Target, acyloxyacyl hydrolase from Calditrichota: MSRGLSINTVVRLSLVMSFLIFGKICAQEAHQLNLSVTLSGHIFIGVGYTYSFDQNWQAGATVLLAPETGLPFAFNIGGGYLSNGQNWRARLWGEYMIIASPPDPDKRKILPMINFVPGVVYYDGKHNEYSAEVWLSYLPVQKKFAPTGLEFQYGRHF

Starting minibinder: RRRERLERFYERYLRLWYEIVFGDDYDLSDDEFDEFLIFSISFESYYLLARIFDALGIDEDDDFFDRLLDYFERRYERFRRRR

Co-folded model of the target and the binder:
Amino acid sequence: MSRGLSINTVVRLSLVMSFLIFGKICAQEAHQLNLSVTLSGHIFIGVGYTYSFDQNWQAGATVLLAPETGLPFAFNIGGGYLSNGQNWRARLWGEYMIIASPPDPDKRKILPMINFVPGVVYYDGKHNEYSAEVWLSYLPVQKKFAPTGLEFQYGRHF
Amino acid sequence: RRRERLERFYERYLRLWYEIVFGDDYDLSDDEFDEFLIFSISFESYYLLARIFDALGIDEDDDFFDRLLDYFERRYERFRRRR
């Protein structure tokens, strides 16, 4: 077809296909609310959200709070790959994180981290997910790779 | 109570942790840095366990937890002095 479909027709068809694909993804319980405990200098308690694009690829964000004087907190955002498997799966997660308000309130700082977060995930086949993972951090200021933390997480699929 | 001693030490530990992990000028060898990370995870595990037992109302063996805290304070001082 030398004068094929108009640009407006291609755009409309693309939008319709996008809505159909998005609706199908939403119907697959692609959402997950997470509760975590992390040992990483602080002991953080985290609440997070993960969205699964398909059975292998995810993205999410977590807010972390340490129950200490000054209430240090952290926020991360990232994504990862979850291996194939019925119950036991491996996850490779990468994230950008900031830690705010260290224990000395006179020296409040926002400290960046880049974490590579390999882990093991157990899914019970219903709605519950459990994981254990290690923070392998590249610290941009120090330019060092370091295993800075250990994390345990519970996730509820919905 | 032992809780006050533990919380005060935890605050000192956190300052050292930030100085070692985020500090630009801290000169530890790779072996010393690995040693610190092991100490860090060990102490944080102890601290978490102590907080959980306290929250559940479980009486700790005073001698055991006191010896562990003494050990962690001694390890902390070795790292602090190497700055």
């Amino acid at each position: 077809m030398s004068r094929g479909l108009s640009i407006n027709t291609v755009v409309r068809l693309s939008l319709v296909m996008s809505f159909l694909i998005f609706g199908k993804i939403c119907a697959q319980e692609a959402h997950q609310l997470n509760l975590s405990v992390t040992l990483s200098g602080h002991i953080f308690i985290g609440v997070g959200y993960t969205y699964s694009f398909d059975q292998n690829w995810q993205a999410g964000a977590t807010v972390l709070l340490a129950p200490e004087t000054g209430l240090p907190f952290a926020f991360n955002i990232g994504g990862g790959y979850l291996s194939n498997g019925q119950n036991w799966r491996a996850r490779l997660w990468g994230e950008y994180m900031i830690i705010a308000s260290p224990p000395d309130p006179d020296k409040r700082k926002i400290l960046p981290m880049i974490n590579f977060v390999p882990g093991v995930v157990y899914y019970d086949g219903k709605h519950n997910e459990y994981s254990a993972e290690v923070w392998l951090s590249y610290l941009p200021v120090q330019k060092k790779f370091a295993p800075t933390g250990l994390e345990f997480q519970y996730g509820r699929h919905f | 109570r032992r809780r006050e001693r533990l919380e005060r030490f935890y605050e000192r530990y956190l300052r050292l942790w930030y100085e070692i992990v985020f500090g630009d000028d801290y000169d530890l060898s790779d072996d010393e840095f690995d040693e610190f990370l092991i100490f860090s995870i060990s102490f944080e595990s102890y601290y978490l366990l102590a907080r959980i037992f306290d929250a559940l109302g479980i009486d700790e063996d005073d001698d055991f937890f006191d010896r562990l805290l003494d050990y962690f304070e001694r390890r902390y001082e070795r790292f602090r002095r190497r700055r």

All structures and binding outcomes described here were computed, and none was measured.

The first step changed binder Trp17 to Lys and Ala50 to Arg, giving a much poorer predicted binder than the start. Trp17 had rested against the target's loop at Ser40 and Gly41, while Ala50 had made no lasting contact. The variant could not be placed reliably on the target. Trading a broad ring for a flexible, charged chain was the likelier cause, although the replacements were not tested separately.

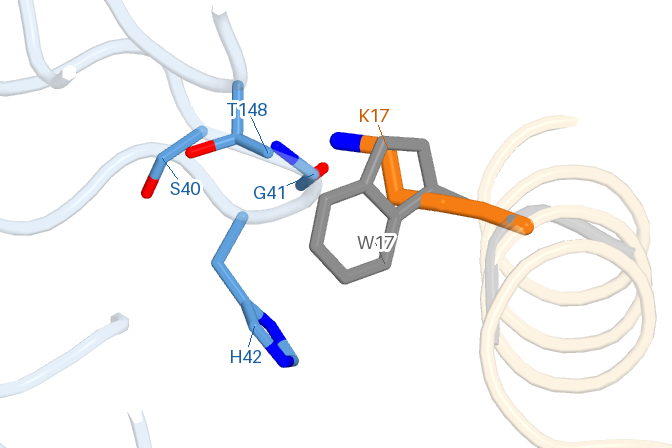
Trp17 to Lys, laid onto the earlier pose near target Ser40, Gly41 and His42, with the old side chain gray, the new one orange and target residues blue. Each close-up shows one of several predicted models, with close polar atoms joined by dashes; some don't hold up in repeat predictions, and the text doesn't count them.

Changing Tyr18 to Phe and Ile41 to Gln in the starting design also made a much poorer predicted binder. Tyr18 had hydrogen-bonded to target His42 and lain against Pro103 and Leu111, whereas binder Ile41 had only grazed target Leu39. No dependable pose emerged. Either the missing hydroxyl or a polar amide beside the target's leucine could have been responsible.

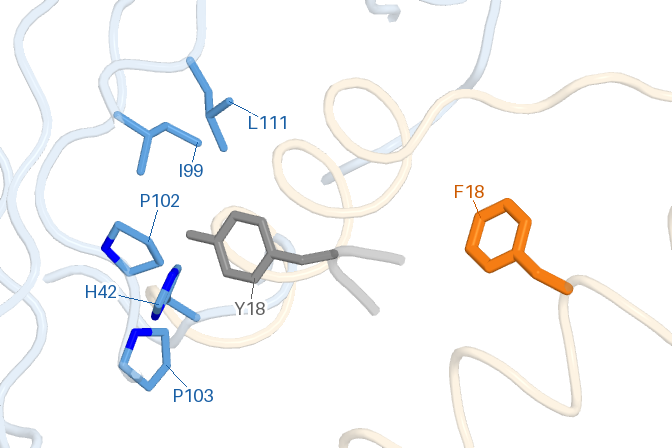
Tyr18 to Phe, laid onto the earlier pose, with target His42, Pro103 and Leu111.

Next came Trp17 to Tyr with Glu44 to Asn, and the result was a much better predicted binder. Tyr17 kept the contact with target Gly41 but left Ser40. Glu44 had touched target Leu39 and hydrogen-bonded to the backbone of Ser40 and Gly41; the shorter, neutral Asn44 kept the Gly41 bond and settled against Ile43. Binder Tyr13 took over from Tyr10 in bonding to the Gly41 backbone, and binder Gly23 and Phe33 reached target Gln142. The smaller side chains may have let both helices seat better, but neither could be credited alone. Both were carried forward in the best design so far.

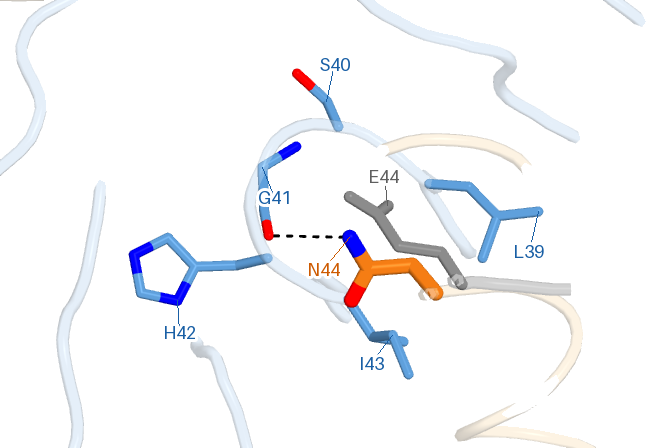
Glu44 to Asn beside the target stretch from Leu39 to Ile43.

With Asn44 to Phe and Ser45 to Phe, that design became a much poorer predicted binder. Asn44 had bonded to the target's Gly41 backbone, and Ser45 had just brushed target Leu39. The variant had no convincing placement. Phenylalanine's side chain cannot supply that hydrogen bond, and adjacent bulky rings may have crowded the loop.

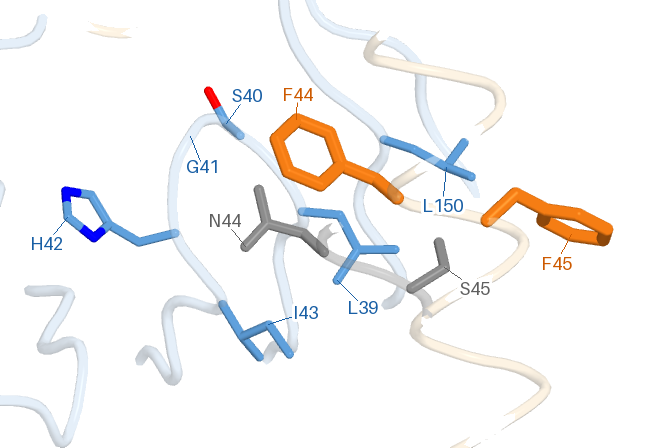
Asn44 to Phe and Ser45 to Phe, with target Leu39 through Ile43 and Leu150.

Phe33 to Tyr, made alone, yielded a much poorer predicted binder. Phe33, on the binder's second helix, had nestled among target Leu139, Gln142, Lys144 and Ala146. Adding just a hydroxyl left the pose uncertain, suggesting that this partly nonpolar site had no room for the group or no partner to satisfy it.

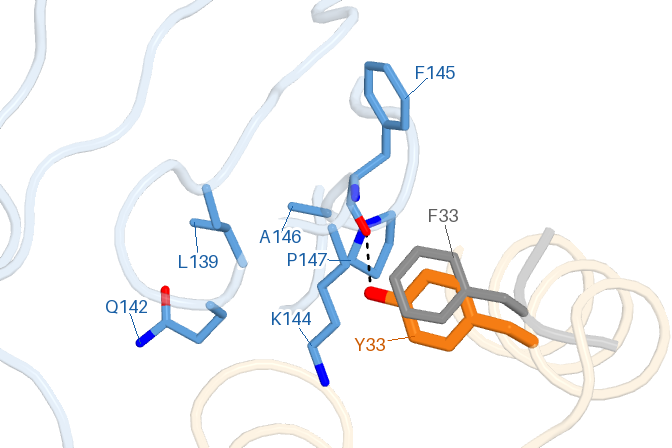
Phe33 to Tyr among target Leu139, Gln142, Lys144 and Ala146.

The step from Val21 to Ile produced a poorer predicted binder. Valine had touched target Leu139, whereas isoleucine met Leu111 and made a backbone hydrogen bond to Gln142, which binder Ile20 lost. Binder Leu14 also parted from target His42, and binder Tyr18 from target Leu111. The extra carbon seemed to nudge the first helix, illustrating how a conservative replacement can disturb contacts some turns away.

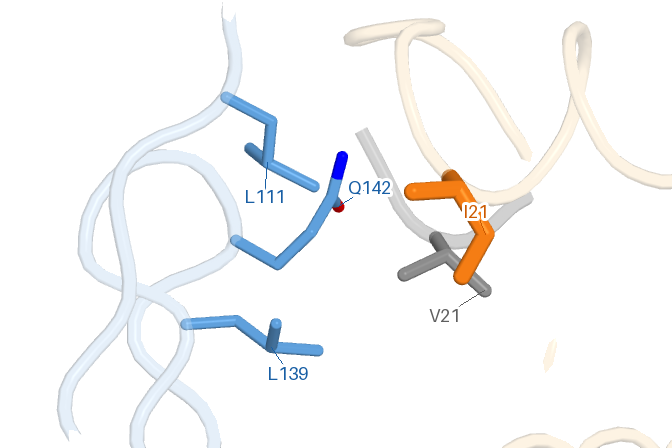
Val21 to Ile with target Leu111, Leu139 and Gln142.

Changing Phe22 to Glu left a much poorer predicted binder. The ring had lain against target Leu111, and without it no trustworthy pose was found. A carboxylate is costly to strip of water, and a leucine offers nothing in return, so the charge was probably ill suited to this spot.

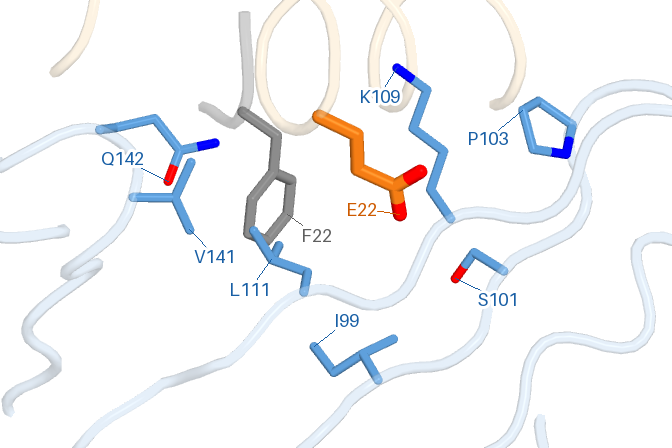
Phe22 to Glu near target Ile99, Lys109 and Leu111.

Tyr17 to Leu resulted in a poorer predicted binder. Tyr17 had covered target Gly41, but the variant adopted a different pose, with Leu17 against target Val16, Phe19 and Leu20. Glycine leaves its backbone open to a flat ring, so an aromatic residue at binder position 17 may have helped hold the original site.

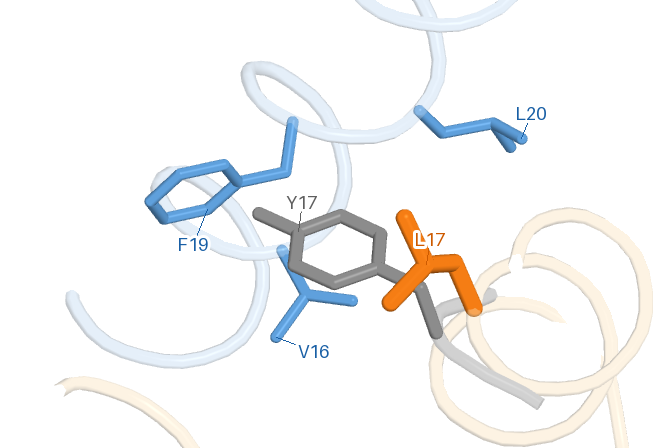
Tyr17 to Leu, with the old binder laid onto the new pose beside target Val16, Phe19 and Leu20.

A poorer predicted binder also came from Asn44 to Ile. Isoleucine leaned on target Leu39 and Gly41, giving up asparagine's bond to the Gly41 backbone and its contact with Ile43. Binder Leu37 gained target Thr148, but binder Tyr18, Ile20 and Val21 lost contacts. Nonpolar packing apparently did not make up for the way the amide fitted this loop.

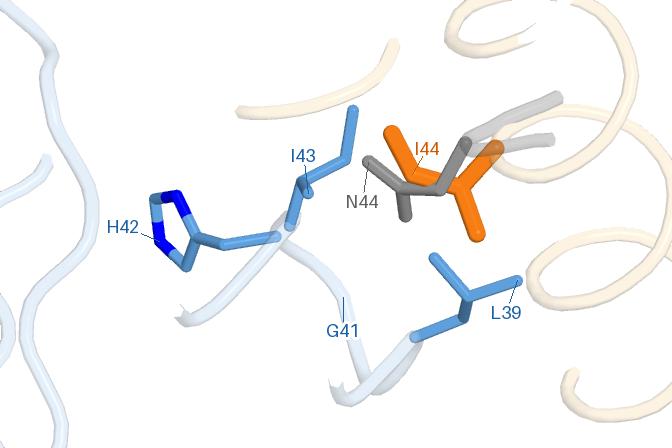
Asn44 to Ile with target Leu39, Gly41, His42 and Ile43.

After Phe22 to Met, the variant was about as good a predicted binder as the best design so far. Methionine held on to target Leu111 and also reached Lys109. Binder Val21 replaced Tyr18 against Leu111, binder Ile38 met target Pro147, and binder Ser40 bonded to the target's Gly41 backbone. A long, flexible nonpolar chain thus seemed able to stand in for the ring. With no clear gain, Phe22 stayed.

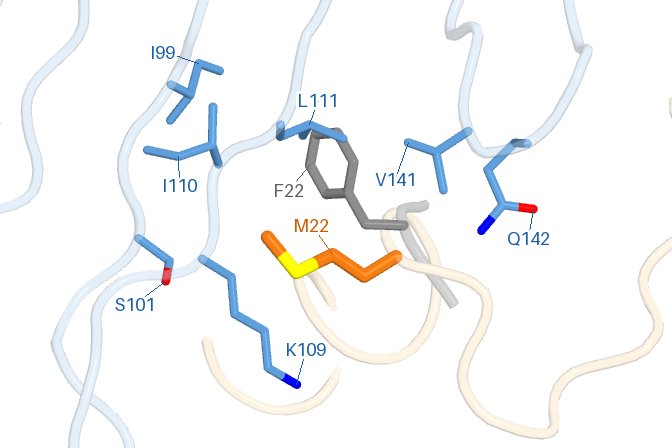
Phe22 to Met near target Ile99, Ser101, Lys109 and Leu111.

At the same position, Phe22 to Leu gave a poorer predicted binder. Leucine still touched target Leu111, but binder Tyr18 lost that residue and binder Val21 lost target Leu139. The direct contact did not explain the decline. Since methionine had been tolerated, reach or shape probably mattered as well as nonpolar character.

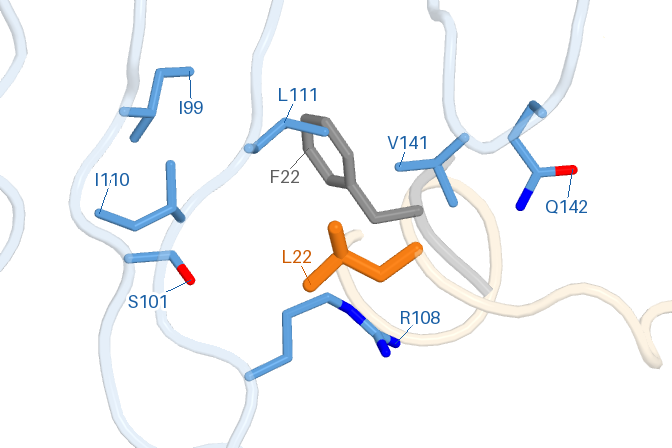
Phe22 to Leu near target Ile99, Ser101 and Leu111.

The replacement of Tyr10 to Phe made the design a poorer predicted binder. Tyr10 had both lain against target Glu68 and hydrogen-bonded to it, while Phe10 found no consistent partner. Because the side chains differ only by a hydroxyl, its bond to the glutamate was probably what held the ring at the interface.

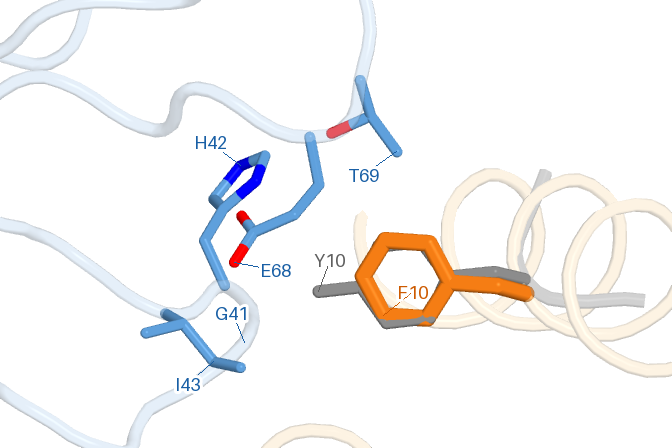
Tyr10 to Phe with target Gly41, Ile43 and Glu68.

Leu14 to Lys was paired with Ile41 to Val, and together they gave a poorer predicted binder. Leu14 had rested on target His42; Lys14 hydrogen-bonded to His42 and the Gly41 backbone and formed a salt bridge with Glu68. However, binder Tyr10 lost Glu68 and binder Tyr18 lost its bond to His42. Binder Ile41 had covered target Thr148 and Gly149, whereas valine touched Leu39. Binder Phe22 and Ile38 gained contacts too, without rescuing the variant. Lysine may have merely displaced existing partners, though the shorter valine could also have been at fault.

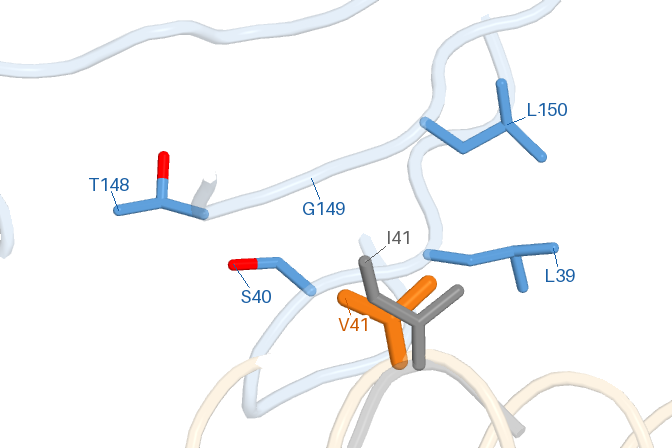
Ile41 to Val with target Leu39, Thr148 and Gly149.

Asn44 to Ser led to a much poorer predicted binder. Serine still bonded to the target's Gly41 backbone but touched Leu39 instead of Ile43. Binder Tyr17 gained a bond to the target's Ser40 backbone, and binder Phe33 lost target Ala146. These modest shifts did not fully account for so large a drop. They did suggest that the Gly41 bond was insufficient alone, and that asparagine's reach to Ile43 counted too.

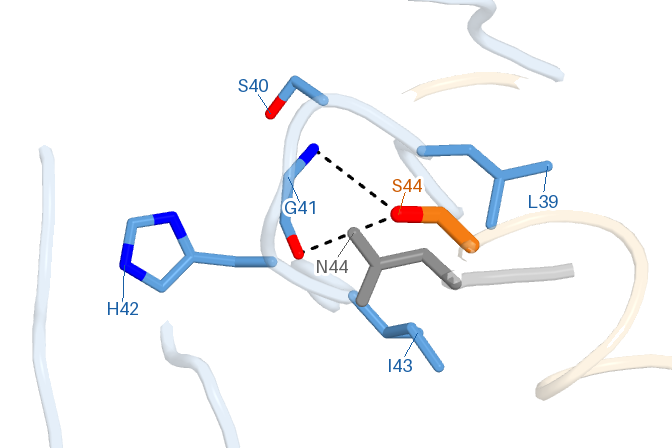
Asn44 to Ser beside target Leu39 through Ile43.

Combining Phe33 to Arg with Leu48 to Phe produced a much poorer predicted binder. Phe33 had occupied the target patch around Leu139, Lys144 and Ala146, and Leu48 had met target Ile43. The variant's position could not be established. Arginine may have brought an unwelcome positive charge near Lys144, or the larger ring may have crowded Ile43.

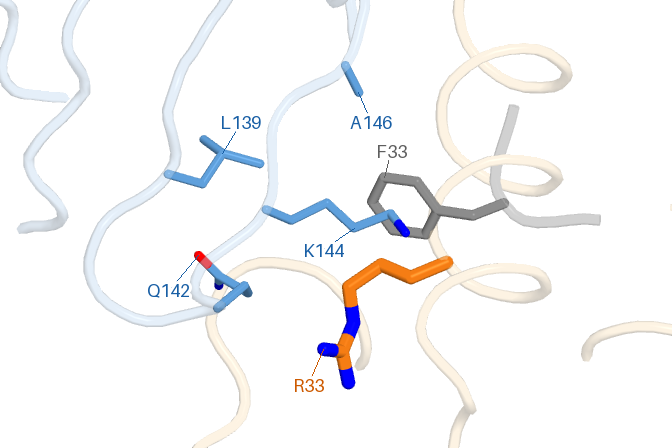
Phe33 to Arg among target Leu139, Gln142, Lys144 and Ala146.

Tyr18 to Gln together with Phe33 to Met gave a comparable predicted binder, and neither replacement was kept. Tyr18 had bonded to target His42 and touched Ser101, Pro102 and Leu111, while glutamine only skimmed Ser101, Pro103, Lys107 and Lys109. Met33 retained just Gln142 of the ring's target partners, and binder Tyr10, Val21 and Gly23 also lost contacts. The thinner interface did not explain why the prediction held up.

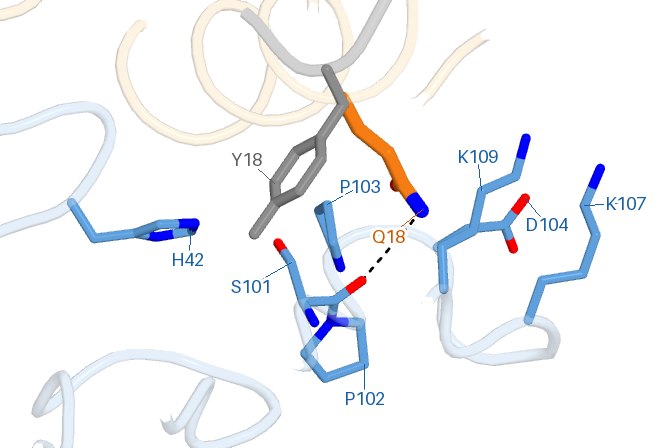
Tyr18 to Gln with target His42, Ser101, Pro103, Lys107 and Lys109.

Changing Asp34 to Val made a better predicted binder, and the replacement was kept. Aspartate had hardly reached target Ala146 and Pro147, whereas valine sat against both. Binder Ile38 also gained Pro147 and binder Phe22 gained target Lys109, although binder Tyr18 lost target Leu111. A compact hydrocarbon probably suited this strand because alanine and proline side chains offer a carboxylate no polar partner.

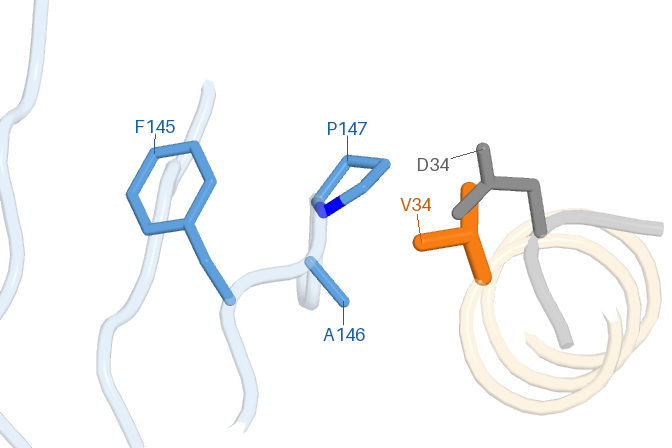
Asp34 to Val beside target Phe145, Ala146 and Pro147.

The best design overall carried Trp17 to Tyr, Asp34 to Val and Glu44 to Asn, and was a much better predicted binder than the start, with a confidently modelled interface.

Final sequence: RRRERLERFYERYLRLYYEIVFGDDYDLSDDEFVEFLIFSISFNSYYLLARIFDALGIDEDDDFFDRLLDYFERRYERFRRRR

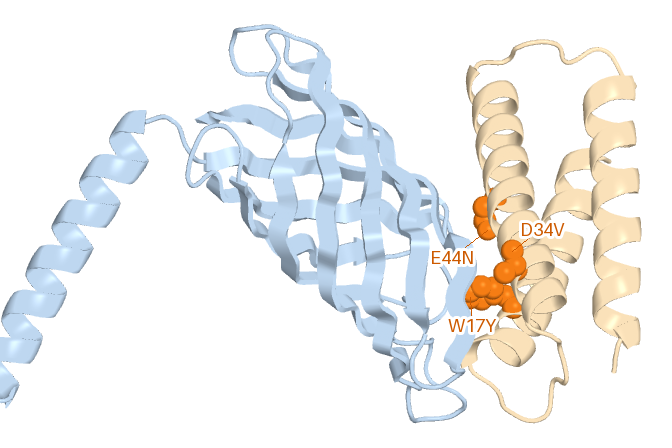
The whole final complex, with the target pale blue, the binder pale orange and side chains that differ from the start as orange spheres.

The predictions favored a binder that combined a close polar fit to the target's Gly41 loop with nonpolar packing on the nearby strands. At the loop, they preferred Asn at binder position 44, which bonded to the Gly41 backbone while reaching Ile43, over either Ile or Ser. They also preferred Tyr to Leu at position 17. Binder Tyr13, Leu14, Tyr18, Tyr47 and Leu48 completed the contacts around target Gly41 to Ile43, although Tyr18 was replaceable in one pairing. The hydroxyl of binder Tyr10 was favored when tested, even though that residue was not among the final design's contacts.

Along the strands, the predictions favored Val over Ile at binder position 21, Phe or Met at 22 against target Leu111, and Val at 34 against target Ala146 and Pro147. Position 33 was well served by Phe near target Leu139 and Ala146, with Met tolerated alongside Gln18. Binder Leu37, Ile38 and Ile41 extended this nonpolar face over target Ala146 to Gly149, while binder Leu28 and Asp30 made a backbone hydrogen bond and a salt bridge, respectively, with target Lys144. The predictions argued against Glu or Leu at binder position 22, Tyr at 33, and paired bulky rings at 44 and 45. Positive charges at 14, 17 and 33 also appeared only in poorer predicted binders, though always with a second replacement that could have shared the blame.